# Nanobody design against a DUF2147 domain-containing protein

The target was a DUF2147 domain-containing protein from Paracoccaceae.

Target sequence: MVFRPYLFAAVLISASVAALSAQADPIQGTWQVEPDHKGQVGQVVIRRCGESFCGRVVKVHDSTGKSVVTRSMGRDLFWGLKAKGNGRYEGGRVWVPLYDREYDAKAQLRGDRLRVLGCIGPLCDGQTWFRSR

Starting nanobody, numbered sequentially rather than by an antibody scheme: QVQLVESGGGLVQAGGSLRLSCAASGITIRRYNVGWYRQAPGKERELVAGIRRLDGKTYYADSVKGRFTISRDNAKNTVYLQMNSLKPEDTAVYYCAAFRFGRNYYAYWGQGTQVTVSS

Folding the sequences together gives this model.
Amino acid sequence: MVFRPYLFAAVLISASVAALSAQADPIQGTWQVEPDHKGQVGQVVIRRCGESFCGRVVKVHDSTGKSVVTRSMGRDLFWGLKAKGNGRYEGGRVWVPLYDREYDAKAQLRGDRLRVLGCIGPLCDGQTWFRSR
Amino acid sequence: QVQLVESGGGLVQAGGSLRLSCAASGITIRRYNVGWYRQAPGKERELVAGIRRLDGKTYYADSVKGRFTISRDNAKNTVYLQMNSLKPEDTAVYYCAAFRFGRNYYAYWGQGTQVTVSS
């Protein structure tokens, strides 16, 4: 009477399929925003939001390094950015807290640098963010 | 305190010319991206011509290339739109906007000036 367990074949097939299940887009993560006119420095977390990407301010420090609370914290700064290939992200909206206004948003990712643009029609302007560690 | 005032609109026959002015106060216009936008009834606002703040490069919509010229007079703090060879489809309200989205976001609009081109 020979007992041989058949336990390993199904496990190997399942493990291989699971290993292919998730790839993070390189735009995701924490980004350092350049200092504003008060010397305040923000951090924005970019995450997937459905089929697009959105960004939320999670930290702000003043010029002395102390944490501050701002009206932008706890809500999305931008949303609706869709990957278009070659580091381009388009079709988004950006909220400007000072004026409580929305504009069209685009972004260009190159390594650890992210150019974030607000646009009024084809005329665009923006700033460069740097990946946080 | 910031104000953009458009002037120079009016009624003109097709083939005619108009010069629009956008006089700025409370800001230095050279430090902003400046665009002329237009909106016809029932249509979305569209960029017609623009000047980029950083390098002074100009933009023109395809529908106006060769007919319209944007220019800037820094001493008068004023941006102009020279409109030549006007067509009925150029009929719209024309708006000046000045904006920059660098370390902080600033955007200002004028109240608009009507341009009407009769056939």

All structures and binding outcomes here were computed, and none was measured.

## Round 1: R103Y

R103Y, in CDR3, ranked worse than the starting design, which remained the incumbent. The arginine had only grazed target P35, D36 and H37. The tyrosine lay against target V33, D36, Q40 and V60 and hydrogen-bonded to D36 and Q40. However, the nanobody shifted, and although it gained other contacts, binder G102 lost its backbone hydrogen bond to target Q127 and binder Y106 left target Y99. Accommodating the ring may have cost more than it returned.

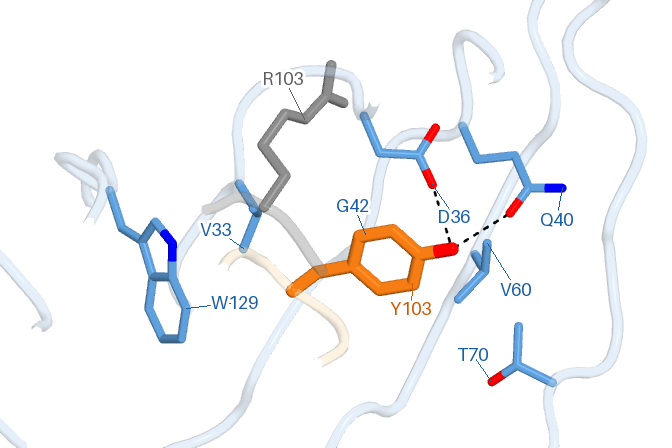
R103Y beside target V33, D36, Q40 and V60, with the old binder laid onto the new pose, the old side chain gray, the new one orange and target residues blue. In every panel, a dashed line is a polar contact in that particular model; the text follows the consensus of the predictions, so the two can differ.

## Round 2: N33S

The CDR1 change N33S was predicted to be advantageous and gave a new incumbent. The asparagine had rested on target L123 and hydrogen-bonded to D125; the serine kept that bond and sat against D125 itself. The pose moved, bringing binder R53 into a hydrogen bond with the backbone of target G126, and binder F99 onto target C124 and D125. Binder F101 gave up some packing, and G102 its bond to target Q127. The shorter side chain probably let the nanobody settle closer to this strand.

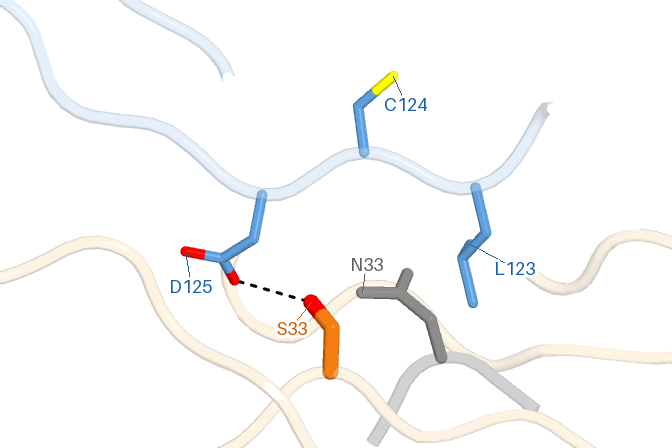
N33S with target L123, C124 and D125.

## Round 3: G35R

G35R ranked far worse and was dropped. This CDR1 glycine had lain just within reach of target L123. The variant could not be placed reliably, so its contacts are unknown, but a long, charged side chain probably had no room beside that hydrophobic residue.

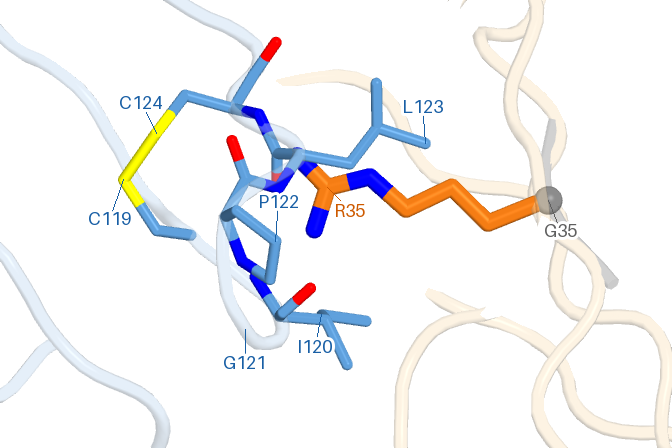
G35R laid onto the earlier pose, beside target residues C119 through C124.

## Round 4: S33Y+Y59I

S33Y+Y59I was predicted to be severely damaging, and the incumbent stood. Binder S33 had hydrogen-bonded to target D125, while Y59 in CDR2 had leaned on target P122, a common pairing of aromatic ring and proline. No trustworthy complex emerged. Crowding at position 33, loss of the ring at 59, or both could have been responsible.

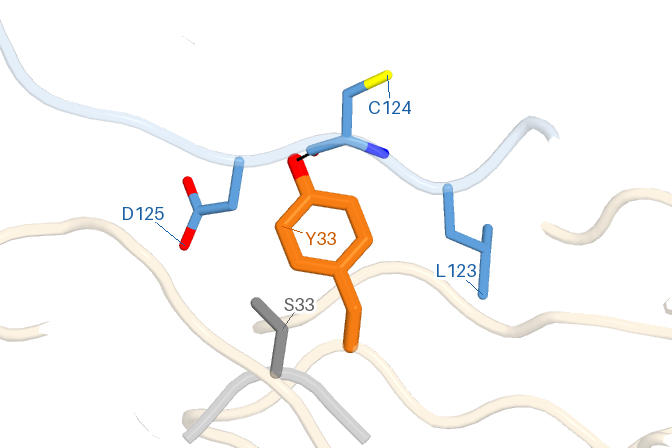
S33Y with target L123, C124 and D125.

## Round 5: R52K

R52K, in CDR2, was predicted to be tolerated, ranking about level with the incumbent, and was not kept. Where the arginine had skimmed target L123 and C124, the lysine packed against L123, and binder R53 added contact with target D125. Either long, basic side chain seemed adequate here.

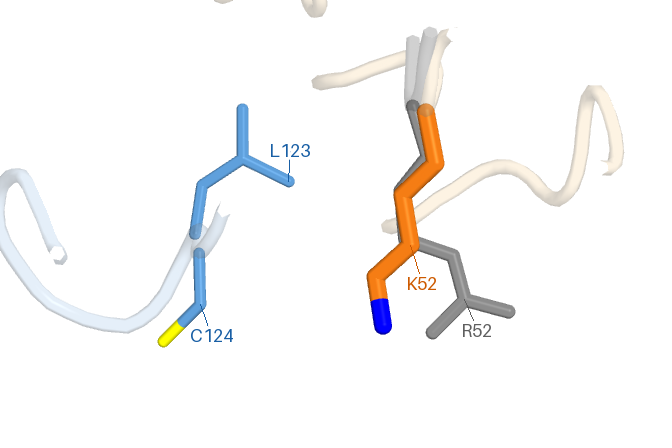
R52K with target L123 and C124.

## Round 6: G35D

G35D was far inferior by the score and was discarded. In place of the glycine's glancing contact with target L123, there was again no dependable pose to inspect. Both charges had now fared badly, suggesting that the position lacked room for a side chain or could not bury a charge against the target's hydrophobic surface.

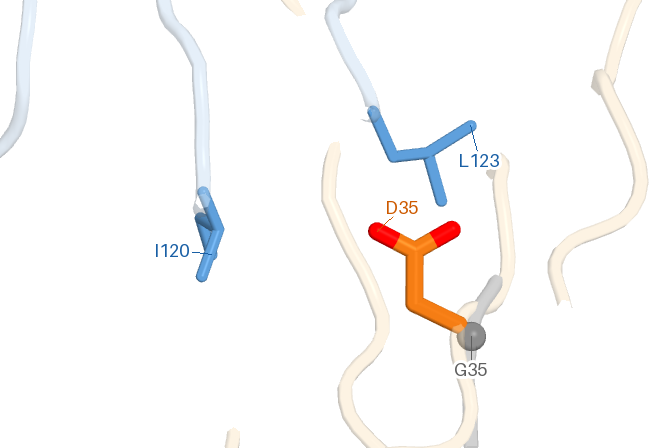
G35D laid onto the earlier pose, near target I120 and L123.

## Round 7: S33Y+F99Y

With S33Y+F99Y the design ranked far worse, leaving the incumbent in place. Binder S33 had bonded to target D125, and F99 in CDR3 had covered target I120, L123, C124 and D125. The variant's placement was too uncertain to interpret. S33Y was common to two large setbacks, which made its bulk a suspect, but it was never tested alone, and a hydroxyl added to the closely packed ring at 99 could also have hurt.

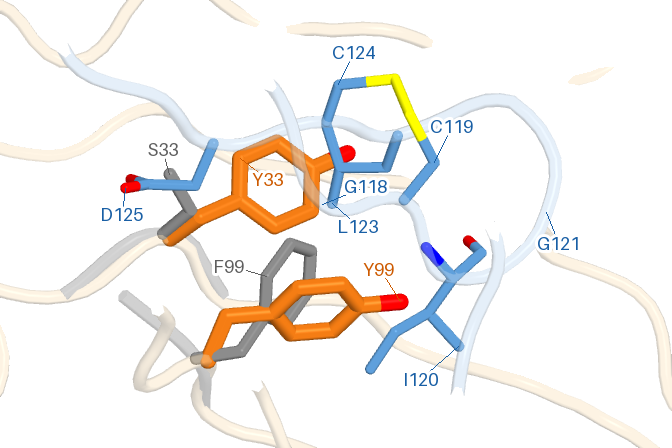
S33Y+F99Y laid onto the earlier pose, with target I120, L123, C124 and D125.

## Round 8: R103T+Y105L

R103T+Y105L was superior by the score, and both CDR3 changes were carried forward. In the incumbent's pose, R103 had formed a salt bridge with target D36, hydrogen-bonded to Q40 and touched V60; the threonine kept only V60. The leucine preserved the tyrosine's packing against target V94, V96 and Y103, but lost its contact and hydrogen bond with G118.

Elsewhere, binder Y32 and R100 closed onto target H37, with Y32 forming a hydrogen bond. The lost polar contacts were evidently dispensable in this combination. Smaller side chains may have seated the loop better, though neither change could be credited alone.

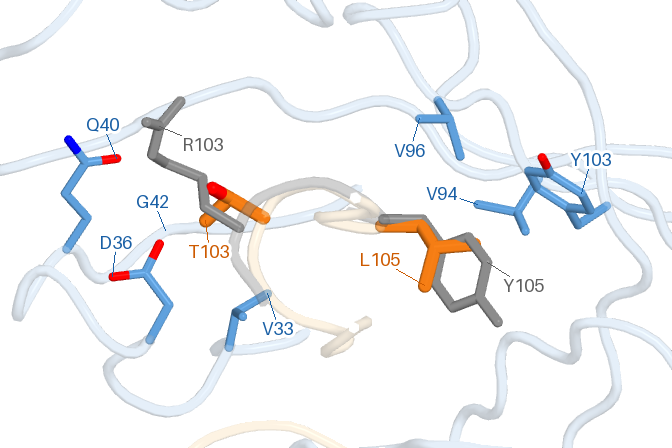
R103T+Y105L with target D36, Q40, V94, V96 and Y103.

## Round 9: F99L+G102K

F99L+G102K ranked worse and was set aside. The leucine reached the same target residues as the phenylalanine, namely I120, L123, C124 and D125. The lysine, like the glycine, made only faint contacts around target D36, Q127 and W129. Binder Y32 and R100, however, both let go of target H37. A disturbed CDR3 or thinner packing at position 99 might explain the decline.

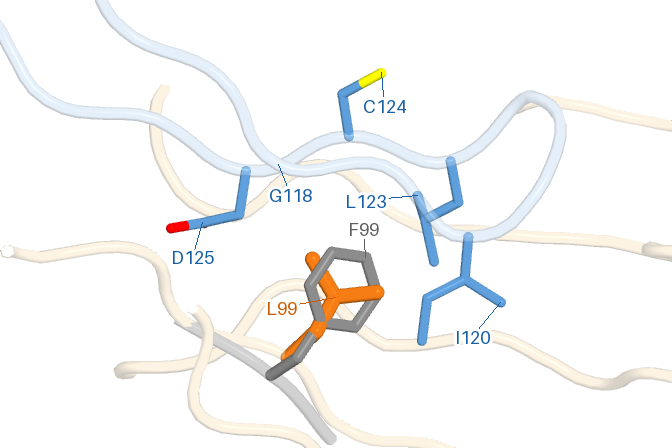
F99L with target G118, I120, L123, C124 and D125.

## Round 10: F101R+Y108H

The pair F101R+Y108H was predicted to be highly damaging and was not adopted. Binder F101 had occupied a largely hydrophobic site formed by target L77, V94, V116, L117, G118, G126 and W129, with its backbone bonded to D125. Binder Y108 had rested on target L98. The variant had no convincing pose. Putting a charge into the phenylalanine's site was the likelier cause, although the histidine may have contributed.

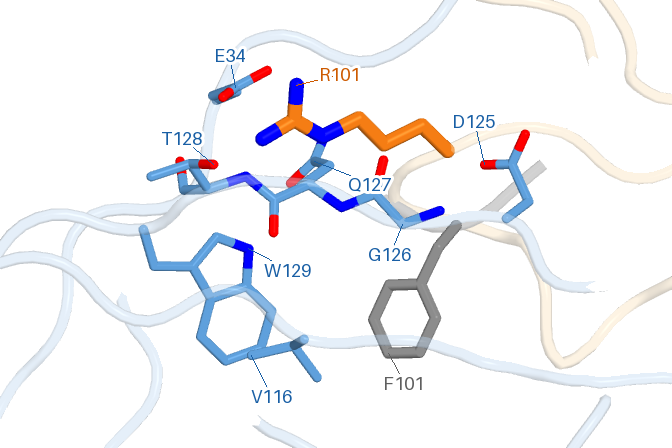
F101R laid onto the earlier pose, with target V116, D125, G126, Q127 and W129.

## Round 11: Y32F+A107G

Y32F+A107G came out inferior by the score, so the incumbent stayed. Without its hydroxyl, binder residue 32 still lay against target H37 but could not hydrogen-bond to it. Without its methyl group, CDR3 residue 107 went from packing against target V96 to merely brushing it. Either loss could have mattered, and a new contact between binder R100 and target D36 did not compensate.

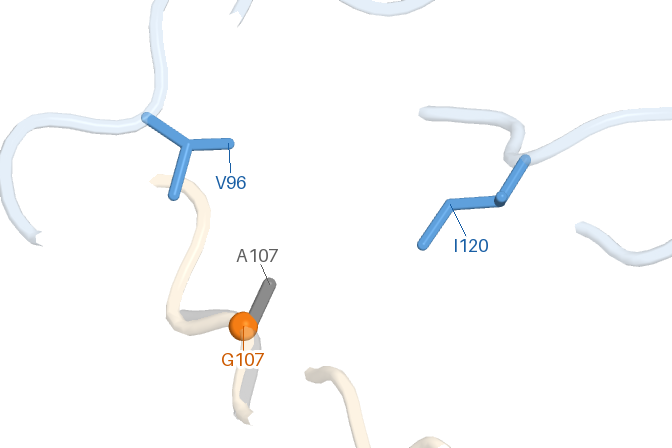
A107G with target V96 and I120.

## Round 12: R31S+A107V

R31S+A107V ranked better and became the incumbent. In CDR1, R31 had scarcely reached target H37, and the serine made no consistent contact. The valine extended the alanine's contact with target V96 to Y99, Y103 and I120, while binder L105 picked up target G118. Fuller occupation of this hydrophobic patch was the plausible explanation, although the valine was not tested apart from R31S.

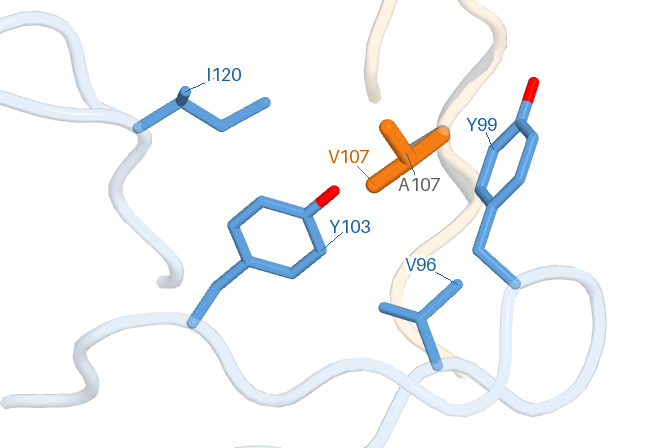
A107V with target V96, Y99, Y103 and I120.

## Round 13: R100Y+L105M

R100Y+L105M ranked about the same and did not displace the incumbent. The arginine had lain against target H37 and D125; the tyrosine contacted D36 and H37 and hydrogen-bonded to Q127 and the H37 backbone. The methionine retained the leucine's contacts with target V94, V96 and G118 but not Y103. Among other rearrangements, binder Y106 lost its bond to target D36. Gains and losses appeared to cancel.

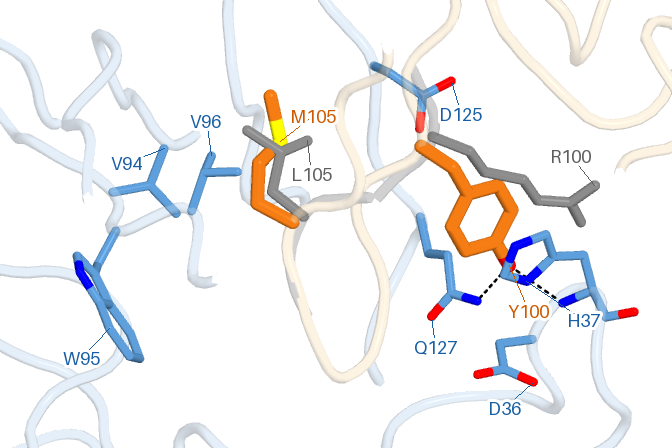
R100Y+L105M with target D36, H37, V94, V96, D125 and Q127.

## Round 14: R53H+Y106L

Predicted to be damaging, R53H+Y106L was not retained. R53 in CDR2 had made a salt bridge with target D125 and a hydrogen bond to the G126 backbone, whereas the shorter, mostly neutral histidine managed only a hydrogen bond to D125. In CDR3, the leucine stayed against target H37 but could not replace the tyrosine's bond to D36. Binder T103 also left target V60. The poorer polar pairing at either changed site could have contributed.

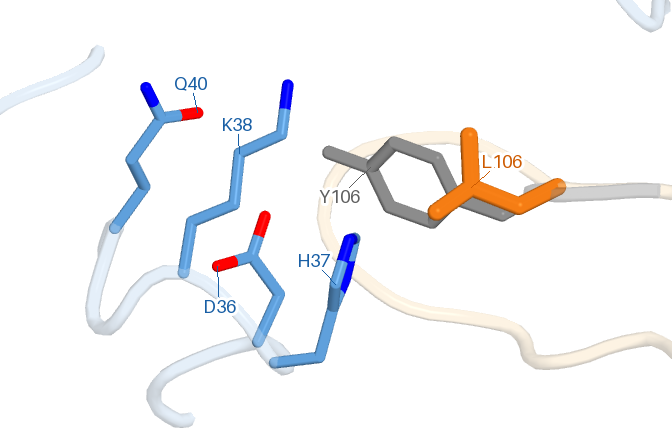
Y106L with target D36, H37, K38 and Q40.

## Round 15: Y32T+Y106R

Y32T+Y106R ranked worse, and the incumbent held. The threonine lost the tyrosine's packing and hydrogen bond with target H37. The arginine kept contact with target H37, replaced the hydrogen bond to D36 with a salt bridge and bonded to Q40, but it also lay against the positively charged K38. Binder Y59, N104 and L105 lost contacts as well. The lost ring at 32, charge repulsion or both may have outweighed the salt bridge.

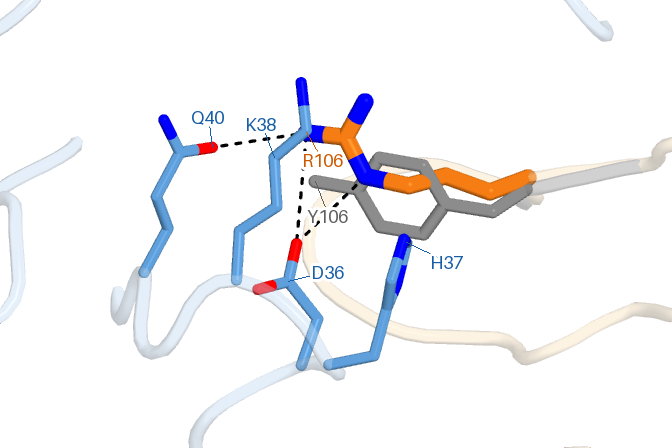
Y106R with target D36, H37, K38 and Q40.

## Round 16: G102S+N104S

G102S+N104S was predicted to be tolerated, with no clear gain, and was not carried forward. S102 hydrogen-bonded to target D36, which the glycine had hardly touched, while S104 surrendered the asparagine's bond to target S72 and only grazed L77. Binder Y106 also lost its bond to target D36, so the loop seemed to have traded interactions of similar value.

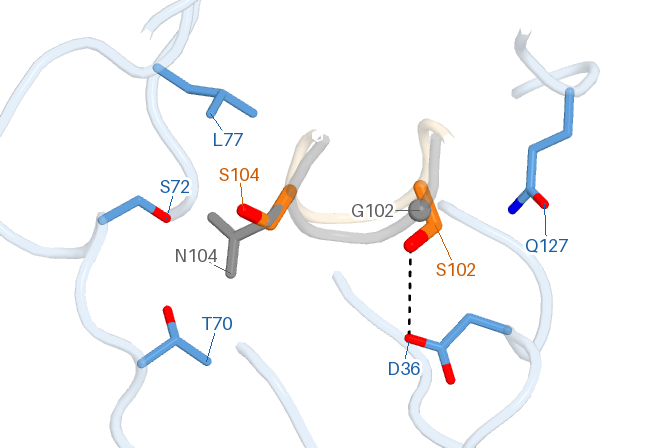
G102S+N104S with target D36, T70, S72, L77 and Q127.

## The final design and what the target wants

The best design overall came from round 12 and carried R31S+N33S+R103T+Y105L+A107V. It ranked far better than the start, and its interface was predicted with confidence.

Final sequence: QVQLVESGGGLVQAGGSLRLSCAASGITIRSYSVGWYRQAPGKERELVAGIRRLDGKTYYADSVKGRFTISRDNAKNTVYLQMNSLKPEDTAVYYCAAFRFGTNLYVYWGQGTQVTVSS

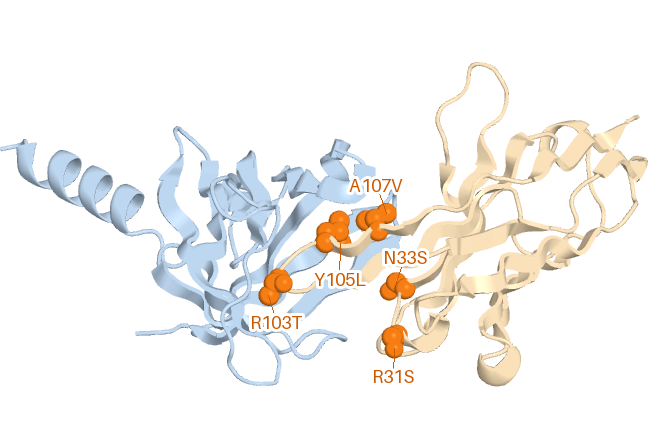
The whole final complex, with the target pale blue, the binder pale orange and side chains that differ from the start as orange spheres.

The predictions favored hydrophobic coverage of the target's strands. Binder F99 lay on target I120 and L123, and binder F101 against target V116 to G118. Leucine at binder 105, with methionine apparently acceptable, covered target V94 and V96, while valine at 107 reached target V96, Y99, Y103 and I120. Binder Y59 and the framework residues Y37, L47 and W109 completed the packing around target I120 to L123.

Around that core, the favored designs had two polar anchors. Target D125 was held by a small serine at binder 33 and an arginine at 53. Target H37 and D36 were hydrogen-bonded by tyrosines at binder 32 and 106, respectively, with a compact threonine at 103 nearby. Binder positions 52, 100, 102 and 104 allowed some substitution.

The predictions disfavored a charged residue in place of binder G35 and a tyrosine at 103. On the weaker evidence of paired changes, they also argued against bulk at 33, charge at 101, replacing F99, shrinking 107 and removing the hydrogen-bonding groups at 32, 53 and 106. Extra contacts at a changed residue were a poor guide unless the rest of the interface was considered too.